# Fitting a nanobody to a bacterial pyridoxamine 5'-phosphate oxidase

The surface that this nanobody covers on its target, a bacterial pyridoxamine 5'-phosphate oxidase, brings together short stretches of strand, their neighbouring loops and the sides of helices. It mixes hydrophobic side chains with exposed arginines.

Target sequence: MPDRRDDVLEYLDNHNVATLATVGPDGPWAAAVFYCNDGFALEFLSSPRSRHVQNLTHNSRCSAAIHEDYRGWTEIRGIQIEGVVRVLTDTRRAAAIARYESKFPMIRPDQAAEPIRAALERVEWYELIADRCFFTDNSLGFGHRDEIAVS

Starting nanobody: QVQLVESGGGLVQAGDSLTLSCAASGRTDDVEFMGWFRQHPGKEREFVASIDLYSGGTYYADSVKGRFTISRDDVKNMVYLQMNSLKPEDTAVYYCAAGGIQILIGGDKDAAYWGQGTQVTVSS

Co-folded model of the target and the binder:
């Protein structure tokens, strides 16, 4: 039987943007972030001033969606993740930075333009730790969705 | 939410100068950068210039370096694009854009906020 865990991990590797759904005092907020992954954990940088990080400080529960802008129903494939976000420190932070720089080399210290370098002094690093993961694949039938074991 | 309003576009001759303005209003606490993109007829939007609202650092596309200058008015919450030595190739709709660091990493496809655009036409 096909291993859908590997399909999801490949999909994560081949995509760059996750839309985070967060909740704060002003209600729900959707924000796109560029991510890298360590298995099913999504790692990203953001300013602590951003609305999505402010919301996560209030409530660390978060969901994320990863998909393309498909032209037709039969093309739809996508991932939904539910979990909690933590700030990354110490060795986990260093490892996430290394993964992120490999995926997005324009932020490496030897590559980054001045506006990026200045902005990087203002960010923190985060990880969405998945509790549940779902993979939609309409090539297998309309609305076909599998829940994927993350542990 | 942030609202962006551009002004200052128009028809000019090659070699002329023009200044575009962008006024930002609304909830700006997640805005770190403001800048300009342009869209030539039948083409995708392309980056022109940006300014980091915290550091004051500026960044330019190669095609406009030395001719265009981005600046800000700290009091009025305004960003300006001074366009000197204009060429027919600069003819485009110019859009003000605002966002955080994500806009710099991946380009403009998921930029947080956009203005309505202002036409610049440079005749030879």
């Amino acid at each position: 039987m096909p291993d859908r865990r590997d399909d999801v991990l490949e999909y994560l590797d081949n995509h760059n943007v996750a839309t985070l759904a967060t909740v704060g005092p002003d209600g729900p907020w959707a924000a796109a972030v560029f991510y890298c992954n360590d298995g099913f954990a999504l790692e990203f940088l953001s300013s602590p001033r951003s609305r999505h990080v402010q919301n996560l400080t209030h409530n660390s529960r978060c969901s994320a969606a990863i998909h393309e802008d498909y032209r037709g129903w039969t093309e739809i494939r996508g991932i939904q993740i539910e979990g909690v976000v933590r700030v990354l420190t110490d060795t986990r932070r260093a490892a996430a930075i290394a993964r992120y720089e490999s995926k997005f080399p324009m932020i490496r210290p030897d590559q980054a333009a001045e506006p990026i370098r200045a902005a990087l002094e203002r960010v923190e690093w985060y990880e969405l730790i998945a509790d549940r993961c779902f993979f939609t694949d309409n090539s297998l039938g309309f609305g076909h969705r599998d829940e994927i074991a993350v542990s | 939410q942030v609202q962006l309003v551009e002004s200052g576009g128009g028809l000019v001759q090659a070699g002329d100068s023009l200044t575009l303005s962008c006024a930002a209003s609304g909830r700006t606490d997640d805005v770190e950068f403001m800048g300009w993109f342009r869209q030539h007829p039948g083409k995708e939007r392309e980056f022109v210039a940006s300014i980091d609202l915290y550091s004051g650092g500026t960044y330019y596309a190669d095609s406009v370096k030395g001719r265009f200058t981005i600046s800000r008015d700290d009091v009025k919450n305004m960003v300006y694009l001074q366009m000197n030595s204009l060429k027919p190739e600069d003819t485009a709709v110019y859009y003000c854009a605002a966002g955080g660091i994500q806009i710099l990493i991946g380009g403009d496809k998921d930029a947080a906020y956009w203005g309505q655009g202002t036409q610049v036409t440079v005749s030879s």

Residues are numbered sequentially along each chain, not by an antibody scheme. All structures and outcomes here come from computation, and none was measured experimentally.

Initially, the binder's CDR3 lies against the target's V33, F34, L45 and nearby helices, while CDR1 and CDR2 meet polar residues including R49, R51 and R122. Every swap is made in the binder, and each mutant is built from and compared with the incumbent, the best design so far.

## 1. D52E/G57S/I103R

In CDR2, D52 forms a salt bridge with the target's R122. Neither G57 nor CDR3's I103 has a steady contact. The mutant is predicted to bind much more tightly and becomes the incumbent.

The pose shifts. E52 hydrogen-bonds to the target's S47 and S57 to its R49, and both pack against R49, while R103 has no lasting partner. The binder's framework F37 gains the target's E114, P115 and A118, and its R27 leaves the target's D26 and R51. The added hydrogen bonds and framework packing plausibly help, but no single swap can be credited.

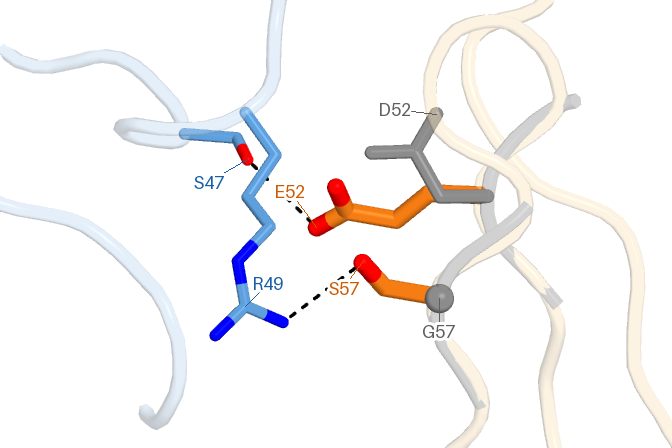
D52E/G57S near the target's S47 and R49, with the old binder superimposed on the new pose; old side chains are gray, new ones orange and target residues blue. Here and below, any dashes link polar atoms that lie close in one sampled model; the text follows the consensus of the predictions, so the two can differ.

## 2. F33R

The CDR1 residue F33 rests on the target's P115. Replacing it with arginine is expected to reduce affinity sharply.

The model finds no reliable binding pose, so new contacts cannot be assigned. Arginine probably substitutes poorly for a ring against proline, and it brings positive charge near the target's R122.

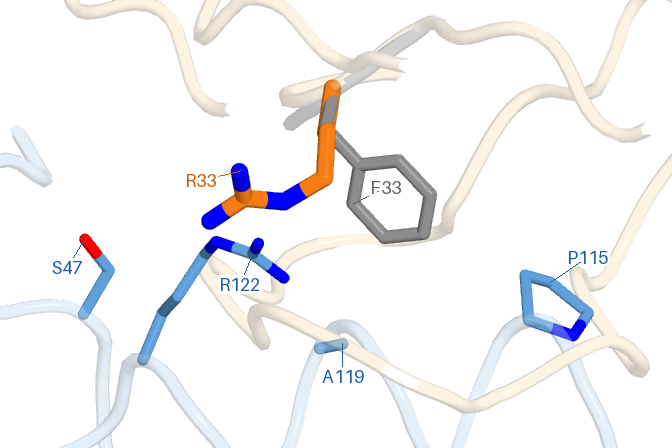
F33R overlaid on the earlier pose, with the target's S47, P115, A119 and R122.

## 3. Y54I/Y59R/G106W

Y54 lies against the target's S50, R51 and Q54, Y59 leans on its R122, and G106 grazes its F34. Predicted affinity is far lower.

No dependable pose emerges. R59 could repel the target's R122, and tryptophan may not fit where glycine sat, but these effects cannot be separated from that of Y54I.

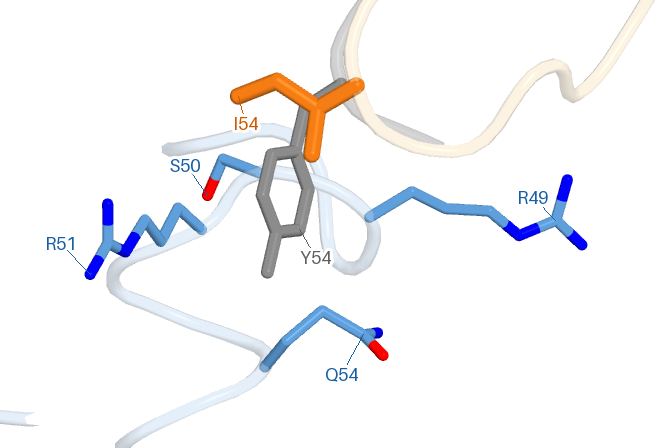
Y54I overlaid on the earlier pose, with the target's R49, S50, R51 and Q54.

## 4. I101S

I101, in CDR3, nestles among the target's L45, A119, L120 and V123. Serine here is predicted to be severely damaging.

The binder can no longer be placed with confidence. A small polar side chain would leave this hydrophobic hollow underfilled, a likely explanation since nothing else changes.

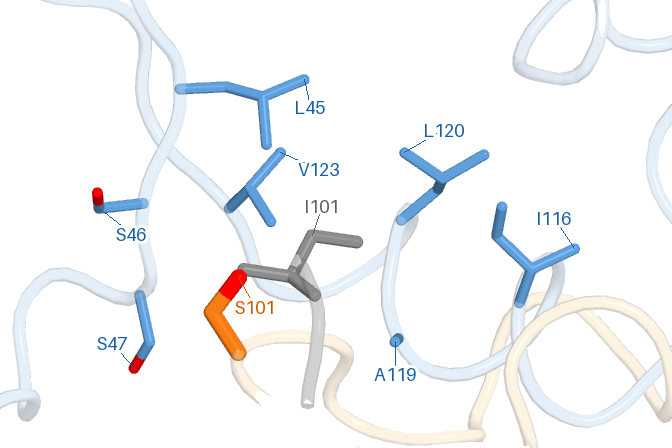
I101S overlaid on the earlier pose, with target residues including L45, A119, L120 and V123.

## 5. E52R/Y59E

E52 hydrogen-bonds to the target's S47 and touches its R49, while Y59 contacts its R122. This mutant is expected to be a much weaker binder.

Its pose is uncertain. Reversing the charge at position 52 probably invites repulsion from the target's arginines. Glutamate at 59 could in principle pair with R122, but it also sacrifices an aromatic ring.

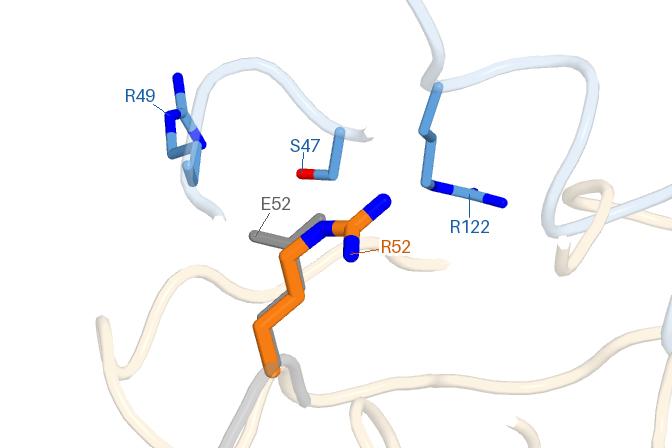
E52R overlaid on the earlier pose, with the target's S47, R49 and R122.

## 6. S55W/I105F/G106T

S55 touches the target's R49. I105 sits among its F34, L45, Y100 and F104, with G106 just brushing F34. Together, the swaps are expected to reduce affinity greatly.

No convincing complex is modelled. All three side chains grow, so crowding is plausible, although its location is unknown.

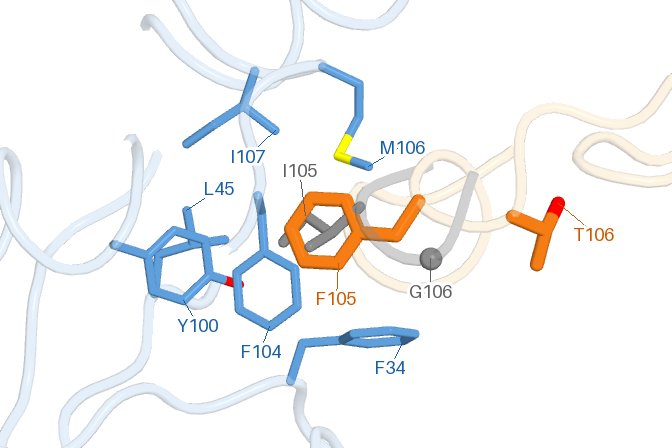
I105F/G106T, with target residues including F34, L45, Y100 and F104.

## 7. L104V

L104 spans the target's P115 and I116. With valine, the nanobody is predicted to bind far more weakly.

V104 still reaches I116 but loses P115. The binder's F33 gains the target's I116, yet the framework loosens: F37 and F47 leave the target's A118, and E44 loses its salt bridge with the target's R117. Leucine's extra reach apparently helps seat the whole helix, so even a conservative swap can have effects well beyond its own position.

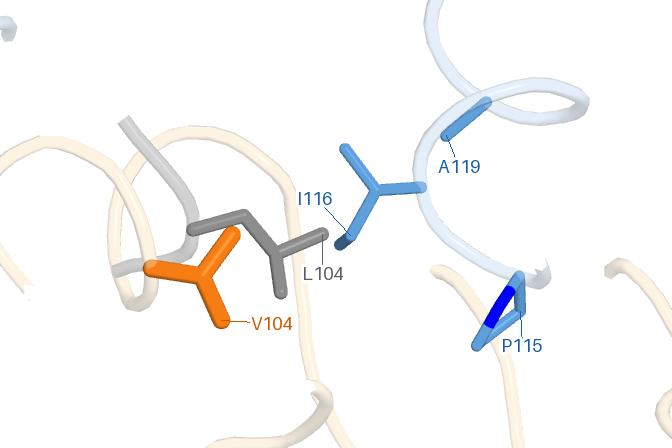
L104V, with the target's P115, I116 and A119.

## 8. E52S/Y54S/Q102L

E52 and Y54 contact the target's S47 and the stretch from R49 to Q54. Q102 packs against the target's V33 and hydrogen-bonds to the backbone of F34 and L45. Predicted affinity is much lower.

The binding mode is unresolved. Leucine cannot make glutamine's hydrogen bonds, and the serines offer less packing surface. Either loss could contribute.

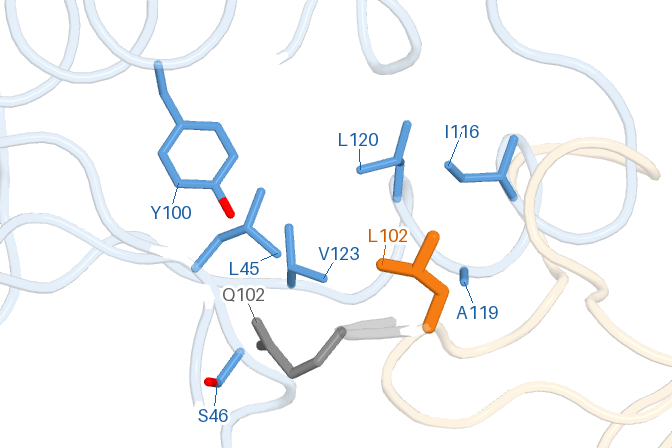
Q102L overlaid on the earlier pose, with target residues including L45, S46 and Y100.

## 9. Q102N/L104F

Q102 bonds to the backbone of the target's strands, and L104 covers its P115 and I116. The pair of swaps is predicted to be highly damaging.

No trustworthy pose results. Asparagine keeps the amide but may be too short to reach the backbone, while phenylalanine may be too bulky for leucine's place.

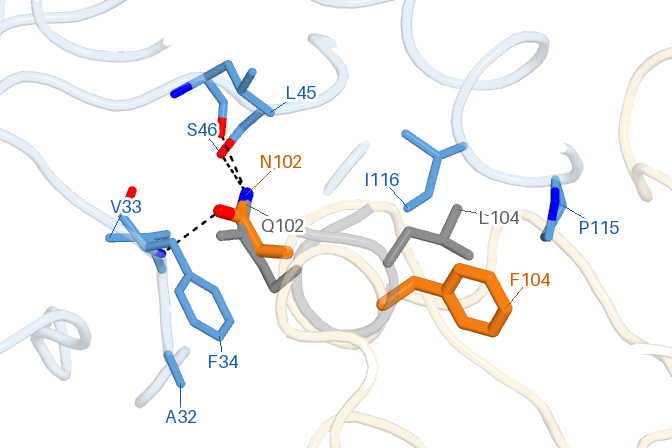
Q102N/L104F, with target residues including V33, F34, L45, P115 and I116.

## 10. F33Y/Y54R/I105V

F33 contacts the target's P115, Y54 its S50, R51 and Q54, and I105 its aromatic cluster around F34. A much weaker binder is expected.

The model cannot settle on a pose. Valine may underfill the cluster, or the hydroxyl at position 33 may be awkward to accommodate, but this combination isolates neither.

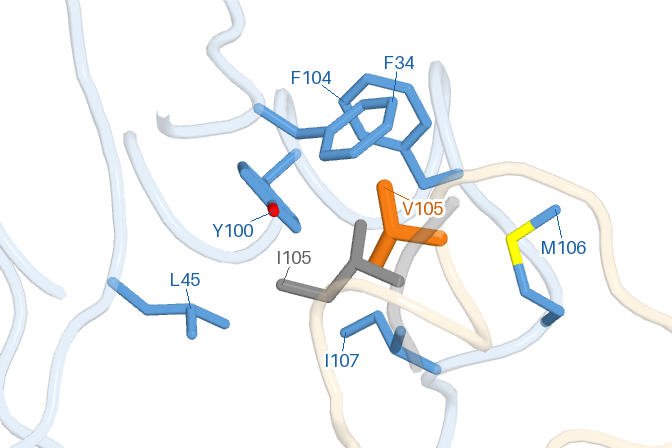
I105V, with target residues including F34, L45, Y100 and F104.

## 11. Y54R/D108G

Y54 lies on the target's S50, R51 and Q54, whereas D108 in CDR3 has no persistent contact. The swaps are expected to enhance affinity, and this mutant becomes the incumbent.

R54 packs against the target's R51 despite their like charges, and G108 makes no steady contact, so the contacts do not explain the gain. Glycine might let CDR3 relax. Because Y54R is compatible with a predicted improvement here, F33Y and I105V become the likelier culprits in mutant 10.

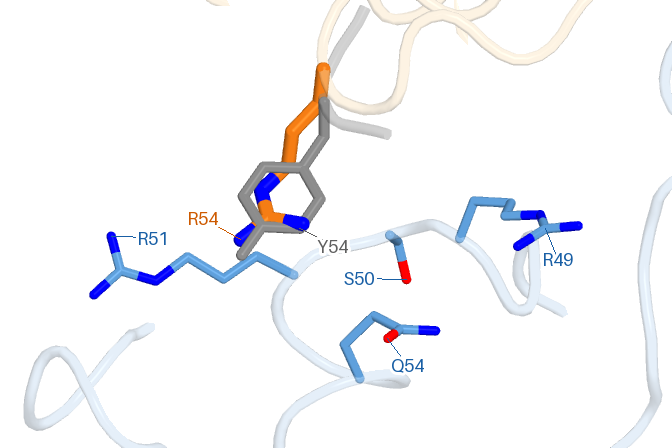
Y54R, with the target's R49, S50, R51 and Q54.

## 12. R54S/L104R

R54 adjoins the target's R51, and L104 packs against its P115 and I116. The mutant is predicted to bind much more weakly.

No pose is well supported. A charged arginine seems ill suited to the nonpolar patch under position 104, though shortening residue 54 may also matter.

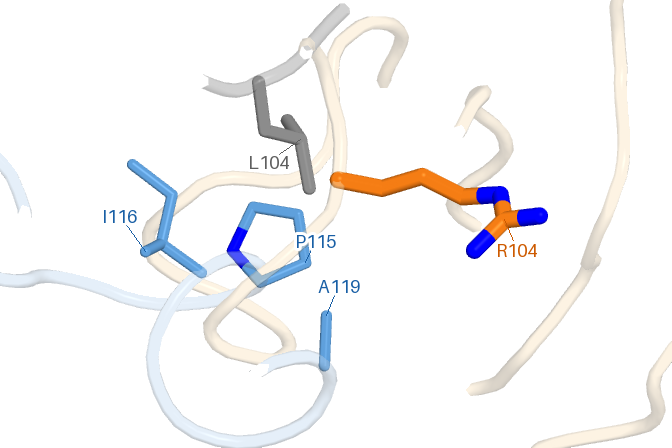
L104R overlaid on the earlier pose, with the target's P115, I116 and A119.

## 13. S55R/S57D

Both serines meet the target's R49, S55 by packing and S57 through a hydrogen bond. Predicted affinity is far lower after the swaps.

D57 trades that bond for a salt bridge with the target's R122. R55 still touches R49 but brings its own positive charge close to R122. The binder also loses E52's hydrogen bond to the target's S47, F47's contact with R122 and I101's with L120. The new salt bridge seems insufficient to repay this disruption.

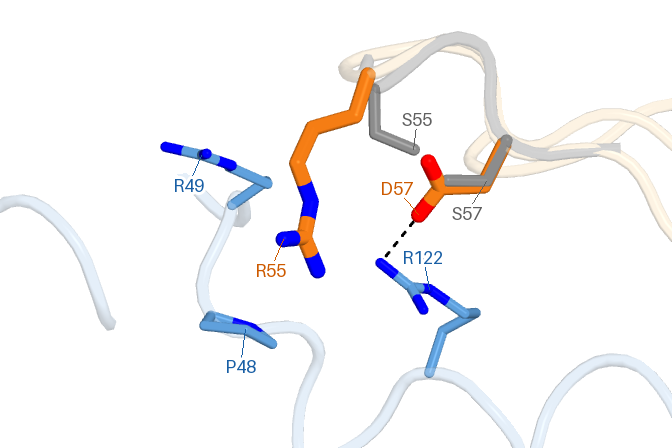
S55R/S57D near the target's P48, R49 and R122, with the old binder superimposed on the new pose.

## 14. Q102F/I105M/G106V

In this incumbent, Q102 hydrogen-bonds to the target's S46 as well as the backbone of F34 and L45. I105 occupies the aromatic cluster, and G106 skims the target's F34. The swaps are predicted to be very damaging.

The complex has no reliable arrangement. Phenylalanine removes the hydrogen-bonding amide, while methionine and valine reshape the loop's surface. Hydrophobicity alone appears not to satisfy this site.

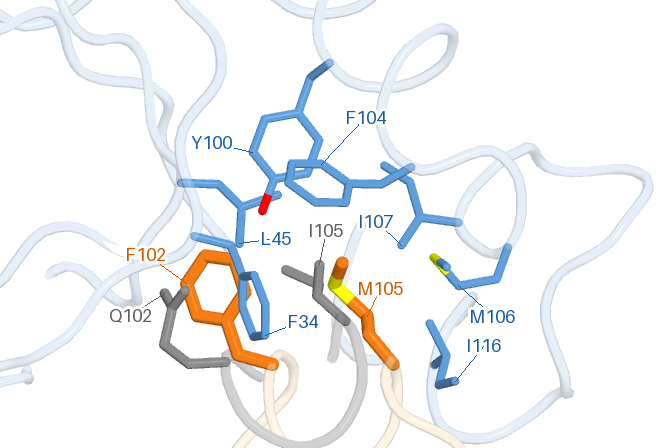
Q102F/I105M, with target residues including F34, L45, Y100 and F104.

## 15. G99Y

G99, near the start of CDR3, has no steady contact with the target. Tyrosine is predicted to be advantageous, and the mutant takes over as incumbent.

Y99 packs against the target's P115 and A119, probably filling space that glycine left empty. Its neighbours adjust: the binder's F33 moves from the target's P115 to R122, and I101 exchanges L45 for S47. The binder's R54 gains the target's S50, while F47 loses R122. As the only swap, G99Y earns the credit.

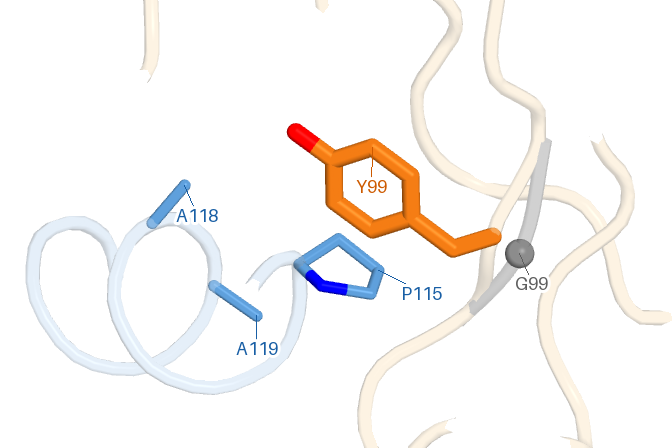
G99Y, with the target's P115, A118 and A119.

## 16. F33Y/Y59E/G108F

F33 and Y59 both pack against the target's R122, and Y59 also hydrogen-bonds to its R49. G108 lightly touches the target's M106 and I116. This combination is expected to reduce affinity substantially.

The pose shifts. Y33 contacts the target's A119 and R122, E59 touches R122 without a salt bridge, and F108 finds no steady partner. The binder's S50 and S57 gain hydrogen bonds to R122, but E52, R54 and residue 59 lose contacts with R49. Weakening the hold on that target loop may outweigh the new bonds.

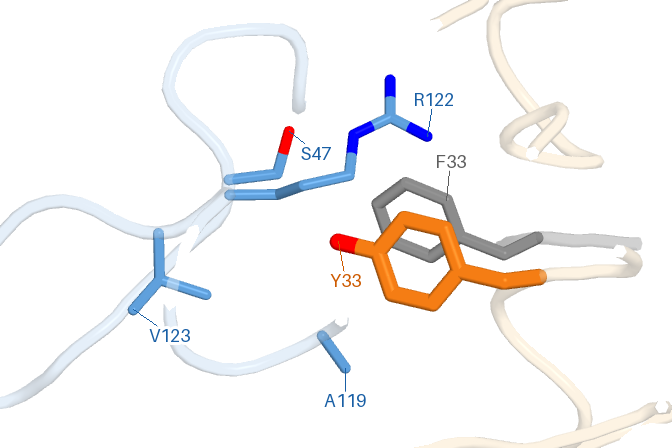
F33Y, with the target's S47, A119, R122 and V123.

## 17. I101Y/K109Q

I101 now rests on the target's S47 and V123, while K109 only grazes the segment from A113 to I116. Predicted affinity is much lower.

No credible pose is found. Tyrosine may overfill the hollow that serine probably underfilled, although a contribution from K109Q cannot be excluded.

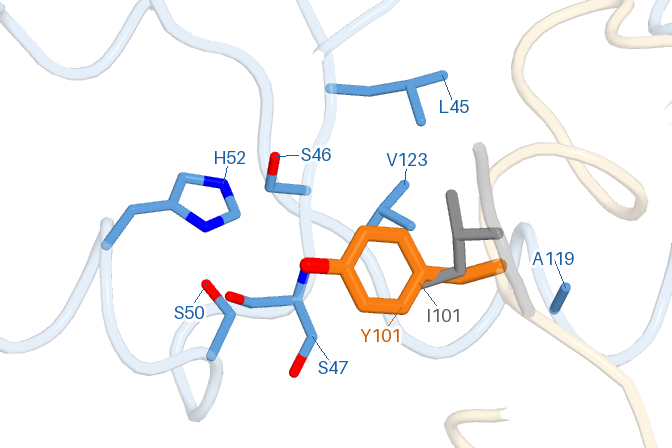
I101Y overlaid on the earlier pose, with target residues including L45, S47, A119 and V123.

## What this target wants from a binder

The best design is mutant 15, carrying D52E/Y54R/G57S/G99Y/I103R/D108G. Its interface is modelled with confidence, and it is predicted to bind far more tightly than the starting nanobody.

Final nanobody: QVQLVESGGGLVQAGDSLTLSCAASGRTDDVEFMGWFRQHPGKEREFVASIELRSGSTYYADSVKGRFTISRDDVKNMVYLQMNSLKPEDTAVYYCAAYGIQRLIGGGKDAAYWGQGTQVTVSS

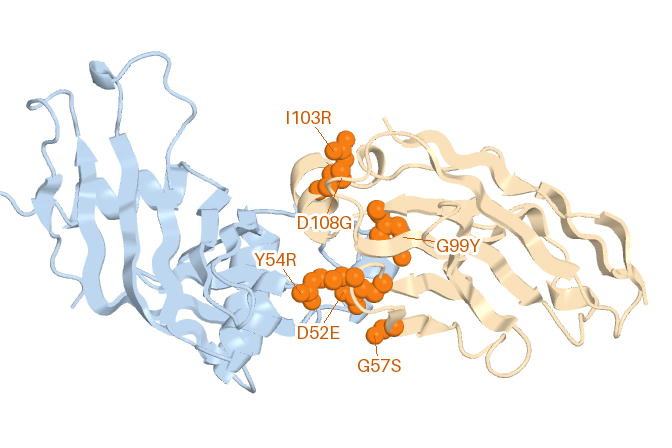
The final complex, with the target pale blue, the binder pale orange and side chains that differ from the start as orange spheres.

The predictions favor a closely fitted CDR3. Single swaps give the clearest support for tyrosine at 99 over the target's P115 and A119, isoleucine at 101 beside V123, and leucine at 104 across P115 and I116. Combined swaps suggest keeping Q102 for the strand backbone, I105 for the target's F34, Y100 and F104, and glycine at 106.

Around the target's R49, the favored CDR2 offers hydrogen bonds and packing from E52, R54, S55, S57 and Y59. The binder's F33 and Y59 lay aromatic rings against the target's R122. The framework contributes too, with F37, F47 and W114 covering the target's P115 and A118, and E44 pairing with its R117.

The predictions disfavor shrinking the binder's side chains at 101 or 104, placing arginine at 33 and, less certainly, removing or shortening the amide side chain at 102. They also argue against pursuing the target's R122 at the expense of contacts around R49.